Researcher: The target is a DUF1905 domain-containing protein from Actinomycetes: MPFHATLVRRPGPGGWVFAPVPGSHAPEVAGPFGRVPVTATVDGHTWATSVWRDREAGWLLPVPARVRRGKDDGDTVIAEVAVDPGRL

The starting antibody Fv is: VH: EVQLVQSGAEVKKPGSSVKVSCKASGGSFSEHIISWVRQAPGQGLEWMGGILSLLDKPNYAQKFQGRVTITADESTSTAYMELSSLRSEDTAVYYCARLMDDGWYLDIWGQGTLVTVSS VL: NFMLTQPHSVSESPGKTVTISCTRSSGSIGSGFVYWYQQRPGSAPTTVIYRNTNRPSGVPDRFSGSIDSSSNSASLTISGLKTEDEADYYCQSGDNSRFIAVFGGGTKLTVL

Modeller: All structures and binding changes here are computed from predicted interfaces, not measured.

Researcher: Numbering each chain sequentially, what happens with heavy-chain lysine 57 to threonine plus glycine 103 to asparagine?

Modeller: Predicted binding is weaker, so the starting design remains the baseline. Lys57 forms a salt bridge with target Asp54, though it also lies near the like-charged target Arg10. Gly103 grazes target Pro32 and Arg35. Threonine cannot keep the salt bridge and asparagine may crowd the loop, but the mutant's placement is too uncertain to tell.

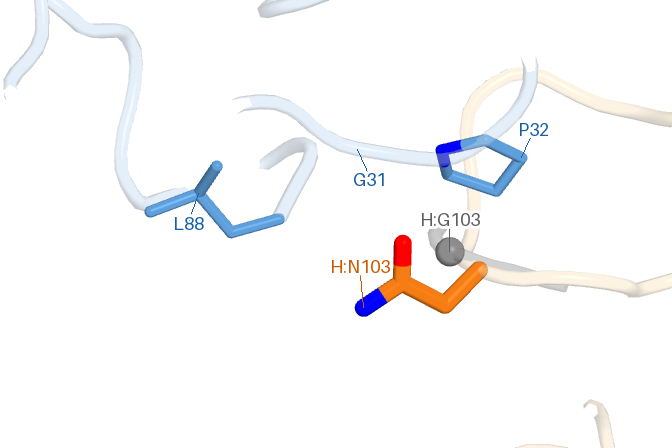
Heavy-chain glycine 103 to asparagine, with the old residue gray, the new one orange, and target Gly31, Pro32 and Leu88 blue. Here and below, any dashes link polar atoms that lie close in one sampled model; the description keeps to bonds found in a majority of the models.

Researcher: And heavy-chain leucine 55 to tyrosine with tryptophan 104 to tyrosine?

Modeller: That pair is expected to hurt and is dropped. Leu55 in CDR-H2 rests against target Phe18 and Trp52, while Trp104 in CDR-H3 covers target Pro32 and Phe33. Tyrosines may fit these nonpolar surfaces less well, although there is no reliable bound structure to show it.

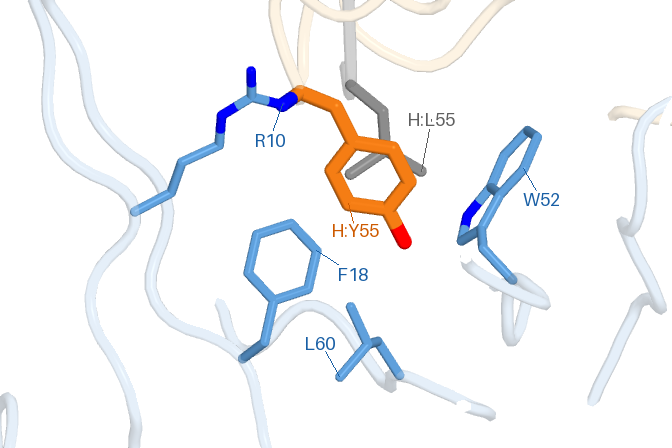
Heavy-chain leucine 55 to tyrosine, with target Arg10, Phe18, Trp52 and Leu60.

Researcher: What about light-chain phenylalanine 33 to isoleucine and asparagine 96 to glycine?

Modeller: They are predicted to be neutral, and the baseline stays. Position 33 loses a faint contact with target Leu88, and position 96 still skims target Ala30, Gly31 and Pro32. Heavy-chain Leu99 also comes away from Pro32. Both substituted side chains appear peripheral.

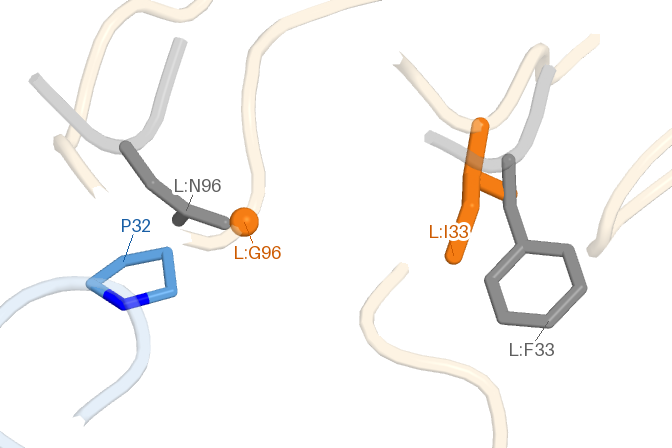
Light-chain asparagine 96 to glycine and phenylalanine 33 to isoleucine, with target Pro32 and the old binder overlaid on the new pose.

Researcher: Light-chain phenylalanine 99 to arginine?

Modeller: Predicted binding is about the same, so it is not kept. Phe99 in CDR-L3 only brushes target Gly31, Phe33 and Gly34. Arginine lies against Phe33 but brings its positive charge near target Arg55, so packing and repulsion may cancel.

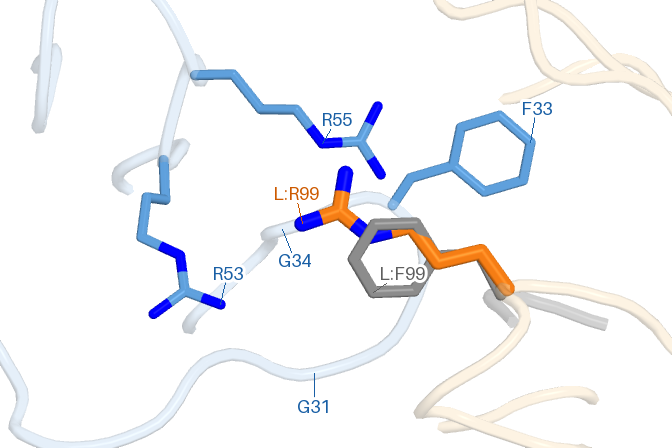
Light-chain phenylalanine 99 to arginine, with target Phe33, Arg53 and Arg55.

Researcher: How does heavy-chain leucine 99 to tyrosine fare alongside tryptophan 104 to valine?

Modeller: The modelled interaction hardly changes, and the baseline stands. Tyr99 loses leucine's packing against target Pro32. The small Val104 only just reaches that proline, where tryptophan covers both it and target Phe33. Heavy-chain Met100 loses its backbone hydrogen bond to target Arg35, and heavy-chain Asp101 its salt bridge to target Arg87. The contacts do not explain why these losses are tolerated.

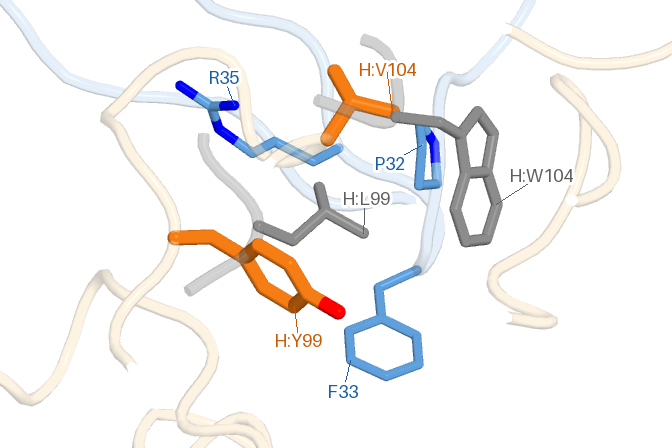
Heavy-chain tryptophan 104 to valine and leucine 99 to tyrosine, with target Pro32, Phe33 and Arg35.

Researcher: Heavy-chain lysine 57 to aspartate, with light-chain phenylalanine 99 to isoleucine?

Modeller: This mutant is predicted to be deleterious and is set aside. Its pose is uncertain, so its contacts are unknown. Aspartate could repel target Asp54, the lysine's salt-bridge partner, but the isoleucine, replacing a ring near target Phe33, may contribute too.

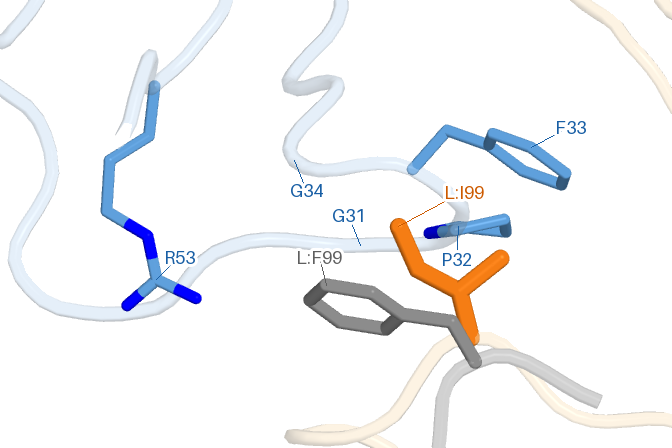
Light-chain phenylalanine 99 to isoleucine, overlaid on the earlier pose, with target Gly31, Phe33 and Gly34.

Researcher: Heavy-chain aspartate 102 to asparagine, with light-chain phenylalanine 99 to asparagine?

Modeller: Predicted binding is much stronger, and this becomes the baseline. Light-chain Asn99 sits against target Phe33 and hydrogen-bonds to its backbone, which a phenylalanine side chain cannot do. Heavy-chain Asn102 keeps contact with target Leu88 and adds target Pro37, although target Arg87 loses its backbone bond to this position and its salt bridge to heavy-chain Asp101. The new hydrogen bond plausibly helps, but the substitutions' effects cannot be separated.

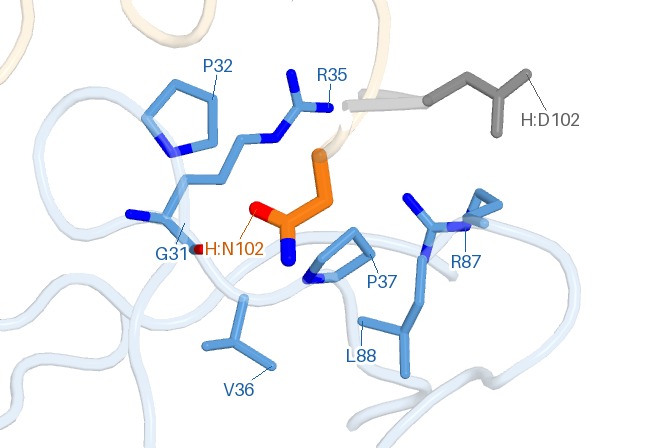
Heavy-chain aspartate 102 to asparagine, with target Pro37, Arg87 and Leu88 and the old binder overlaid on the new pose.

Researcher: What comes of heavy-chain leucine 54 to arginine plus leucine 99 to isoleucine?

Modeller: The modelled interaction gets much weaker, so neither is kept. Leu54 in CDR-H2 nestles among target Trp16, Phe18, Trp52 and Pro62. Arginine loses Phe18, while Ile99 still meets target Pro32. Heavy-chain Ser30 also leaves Trp16, and heavy-chain Ile33 shifts from Trp52 toward target Pro32 and Arg35. A charge in that hydrophobic patch is the likelier cause, though it is not isolated here.

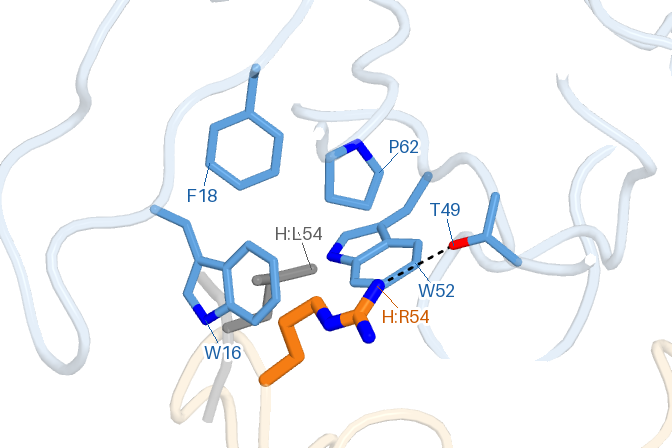
Heavy-chain leucine 54 to arginine, with target Trp16, Phe18, Trp52 and Pro62.

Researcher: And heavy-chain leucine 54 to glutamine alone?

Modeller: It is expected to hurt, so leucine stays. Glutamine still reaches target Trp16 and Pro62, but trades packing against target Phe18 and Trp52 for a hydrogen bond to Trp52. That bond apparently does not repay the lost nonpolar contact.

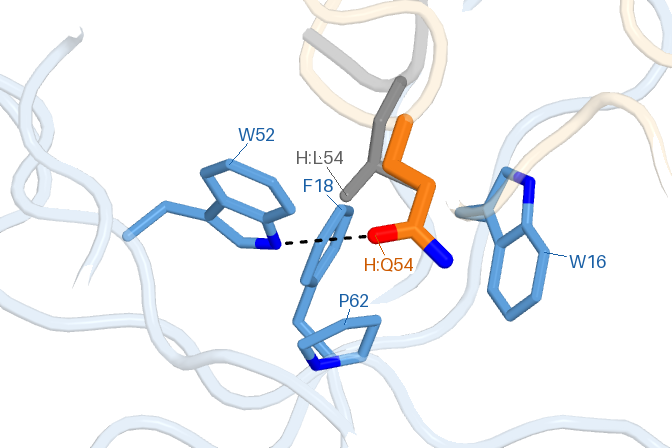
Heavy-chain leucine 54 to glutamine, with target Trp16, Phe18, Trp52 and Pro62.

Researcher: Heavy-chain leucine 54 to isoleucine, with light-chain asparagine 99 to threonine?

Modeller: Predicted binding is weaker, and the baseline holds. Ile54 touches the same target residues as leucine. Thr99 stays against target Phe33 but lacks the hydrogen bond to its backbone. Either that loss or isoleucine's different branching could be responsible.

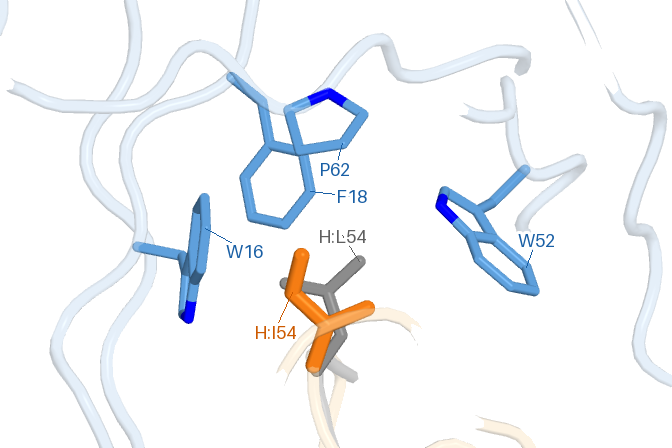
Heavy-chain leucine 54 to isoleucine, with target Trp16, Phe18, Trp52 and Pro62.

Researcher: What about heavy-chain serine 30 to alanine and proline 58 to isoleucine?

Modeller: Together they are expected to help greatly, and both join the baseline. Ala30 lies against target Trp16 as serine does, and Ile58, like proline, scarcely reaches target Phe33. Heavy-chain Leu99 gains a backbone hydrogen bond to target Arg35. Alanine may suit the aromatic ring better, and replacing proline may relax CDR-H2, but the contacts leave so large a gain mostly unexplained.

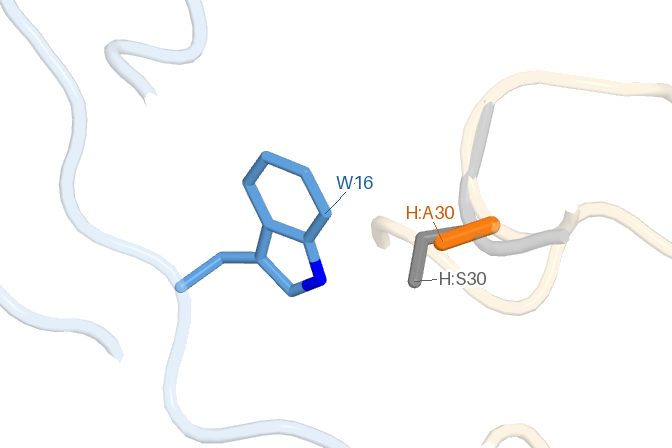
Heavy-chain serine 30 to alanine, with target Trp16.

Researcher: Heavy-chain methionine 100 to serine?

Modeller: This substitution is predicted to be beneficial and is carried forward. Met100 only grazes target Arg35 in the baseline, whereas Ser100 takes over the backbone hydrogen bond from heavy-chain Leu99. Target Arg87 regains its salt bridge with heavy-chain Asp101 and bonds backbone to backbone with heavy-chain Gly103, while packing against target Leu88 diminishes. The smaller side chain may let CDR-H3 settle against both arginines.

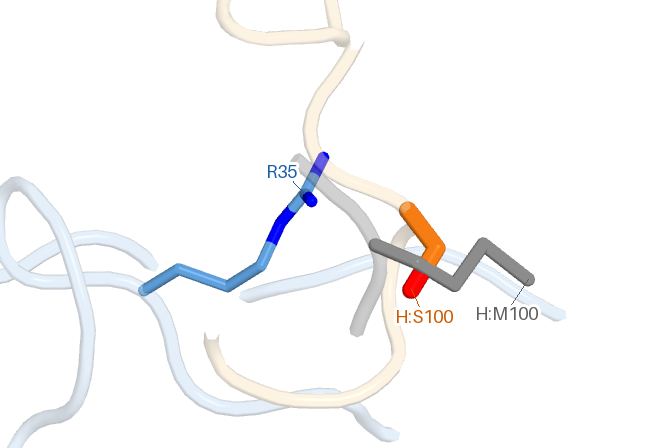
Heavy-chain methionine 100 to serine, with target Arg35.

Researcher: Heavy-chain leucine 54 to glycine?

Modeller: Predicted binding is far weaker, so the baseline keeps leucine. Without a side chain, the position retains only a trace of contact with target Trp16 and loses target Phe18, Trp52 and Pro62. Heavy-chain Glu31 also loses its hydrogen bonds to target Arg35 and Thr49. Heavy-chain Leu55 picks up Trp16, but seemingly cannot fill the gap.

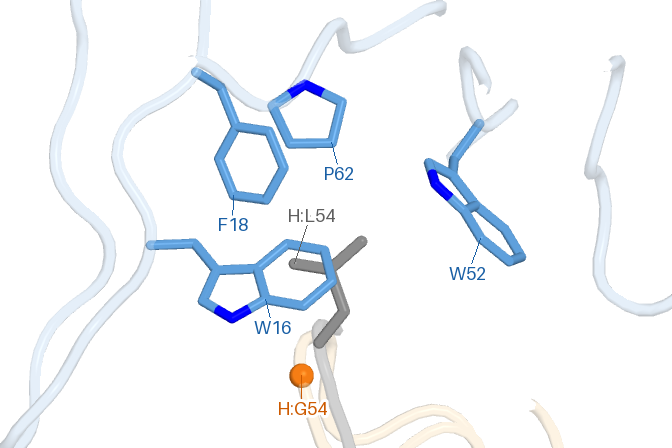
Heavy-chain leucine 54 to glycine, with target Trp16, Phe18, Trp52 and Pro62.

Researcher: Heavy-chain asparagine 102 to isoleucine, with light-chain asparagine 99 to aspartate?

Modeller: The pair is predicted to be neutral and is not adopted. Ile102 leans on target Arg87 as asparagine does, and Asp99 preserves both the packing against target Phe33 and the bond to its backbone. Keeping those contacts probably explains the tolerance.

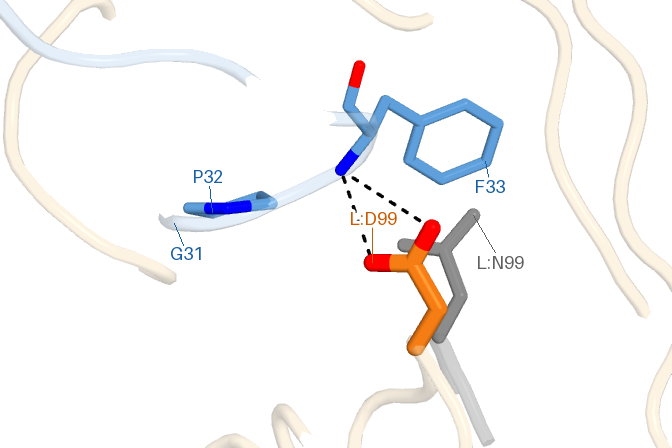
Light-chain asparagine 99 to aspartate, with target Gly31, Pro32 and Phe33.

Researcher: And heavy-chain isoleucine 33 to valine?

Modeller: The modelled interaction is essentially unchanged, so isoleucine stays. The shorter valine keeps target Phe33 but loses target Trp52. Hydrogen bonds from heavy-chain Glu31 to target Thr49 and heavy-chain Ser100 to target Arg35 also go, perhaps offset by heavy-chain Lys57 and Trp104 gaining contacts with Phe33.

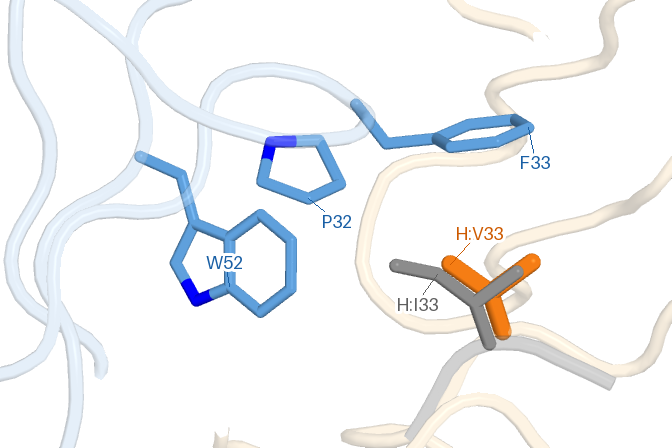
Heavy-chain isoleucine 33 to valine, with target Pro32, Phe33 and Trp52.

Researcher: Which design ranks highest overall?

Modeller: The one with heavy-chain Ala30, Ile58, Ser100 and Asn102 and light-chain Asn99, whose predicted binding is much stronger than the starting design's: VH: EVQLVQSGAEVKKPGSSVKVSCKASGGSFAEHIISWVRQAPGQGLEWMGGILSLLDKINYAQKFQGRVTITADESTSTAYMELSSLRSEDTAVYYCARLSDNGWYLDIWGQGTLVTVSS VL: NFMLTQPHSVSESPGKTVTISCTRSSGSIGSGFVYWYQQRPGSAPTTVIYRNTNRPSGVPDRFSGSIDSSSNSASLTISGLKTEDEADYYCQSGDNSRNIAVFGGGTKLTVL

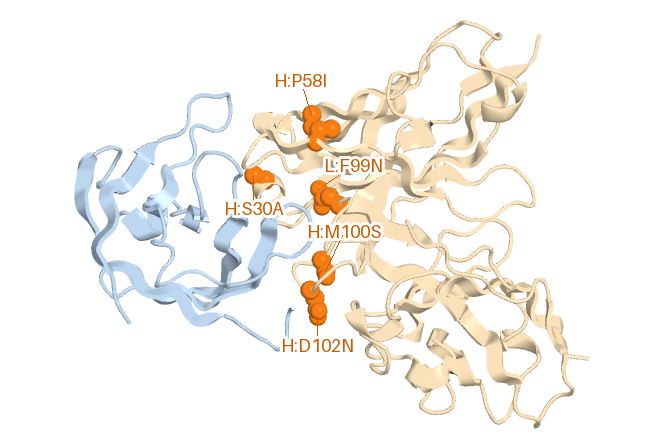
The final complex, with the target pale blue, the binder pale orange and side chains that differ from the start as orange spheres.

Researcher: What does this target want from a binder?

Modeller: The predictions favor nonpolar cover for target Trp16, Phe18, Trp52 and Pro62, centred on heavy-chain Leu54 and flanked by heavy-chain Ala30, Leu52 and Leu55. At light-chain 99, they favor a compact polar side chain, asparagine or perhaps aspartate, that bonds to the backbone of target Phe33.

In the heavy chain, they prefer a small serine at 100, with the loop backbone and Asp101 engaging target Arg35 and Arg87, and an uncharged residue appears to suit 102. Lysine at heavy-chain 57 seems worth keeping opposite target Asp54. The evidence for both 57 and 102 comes only from paired substitutions. Most clearly, the predictions argue against making heavy-chain 54 polar or removing its side chain.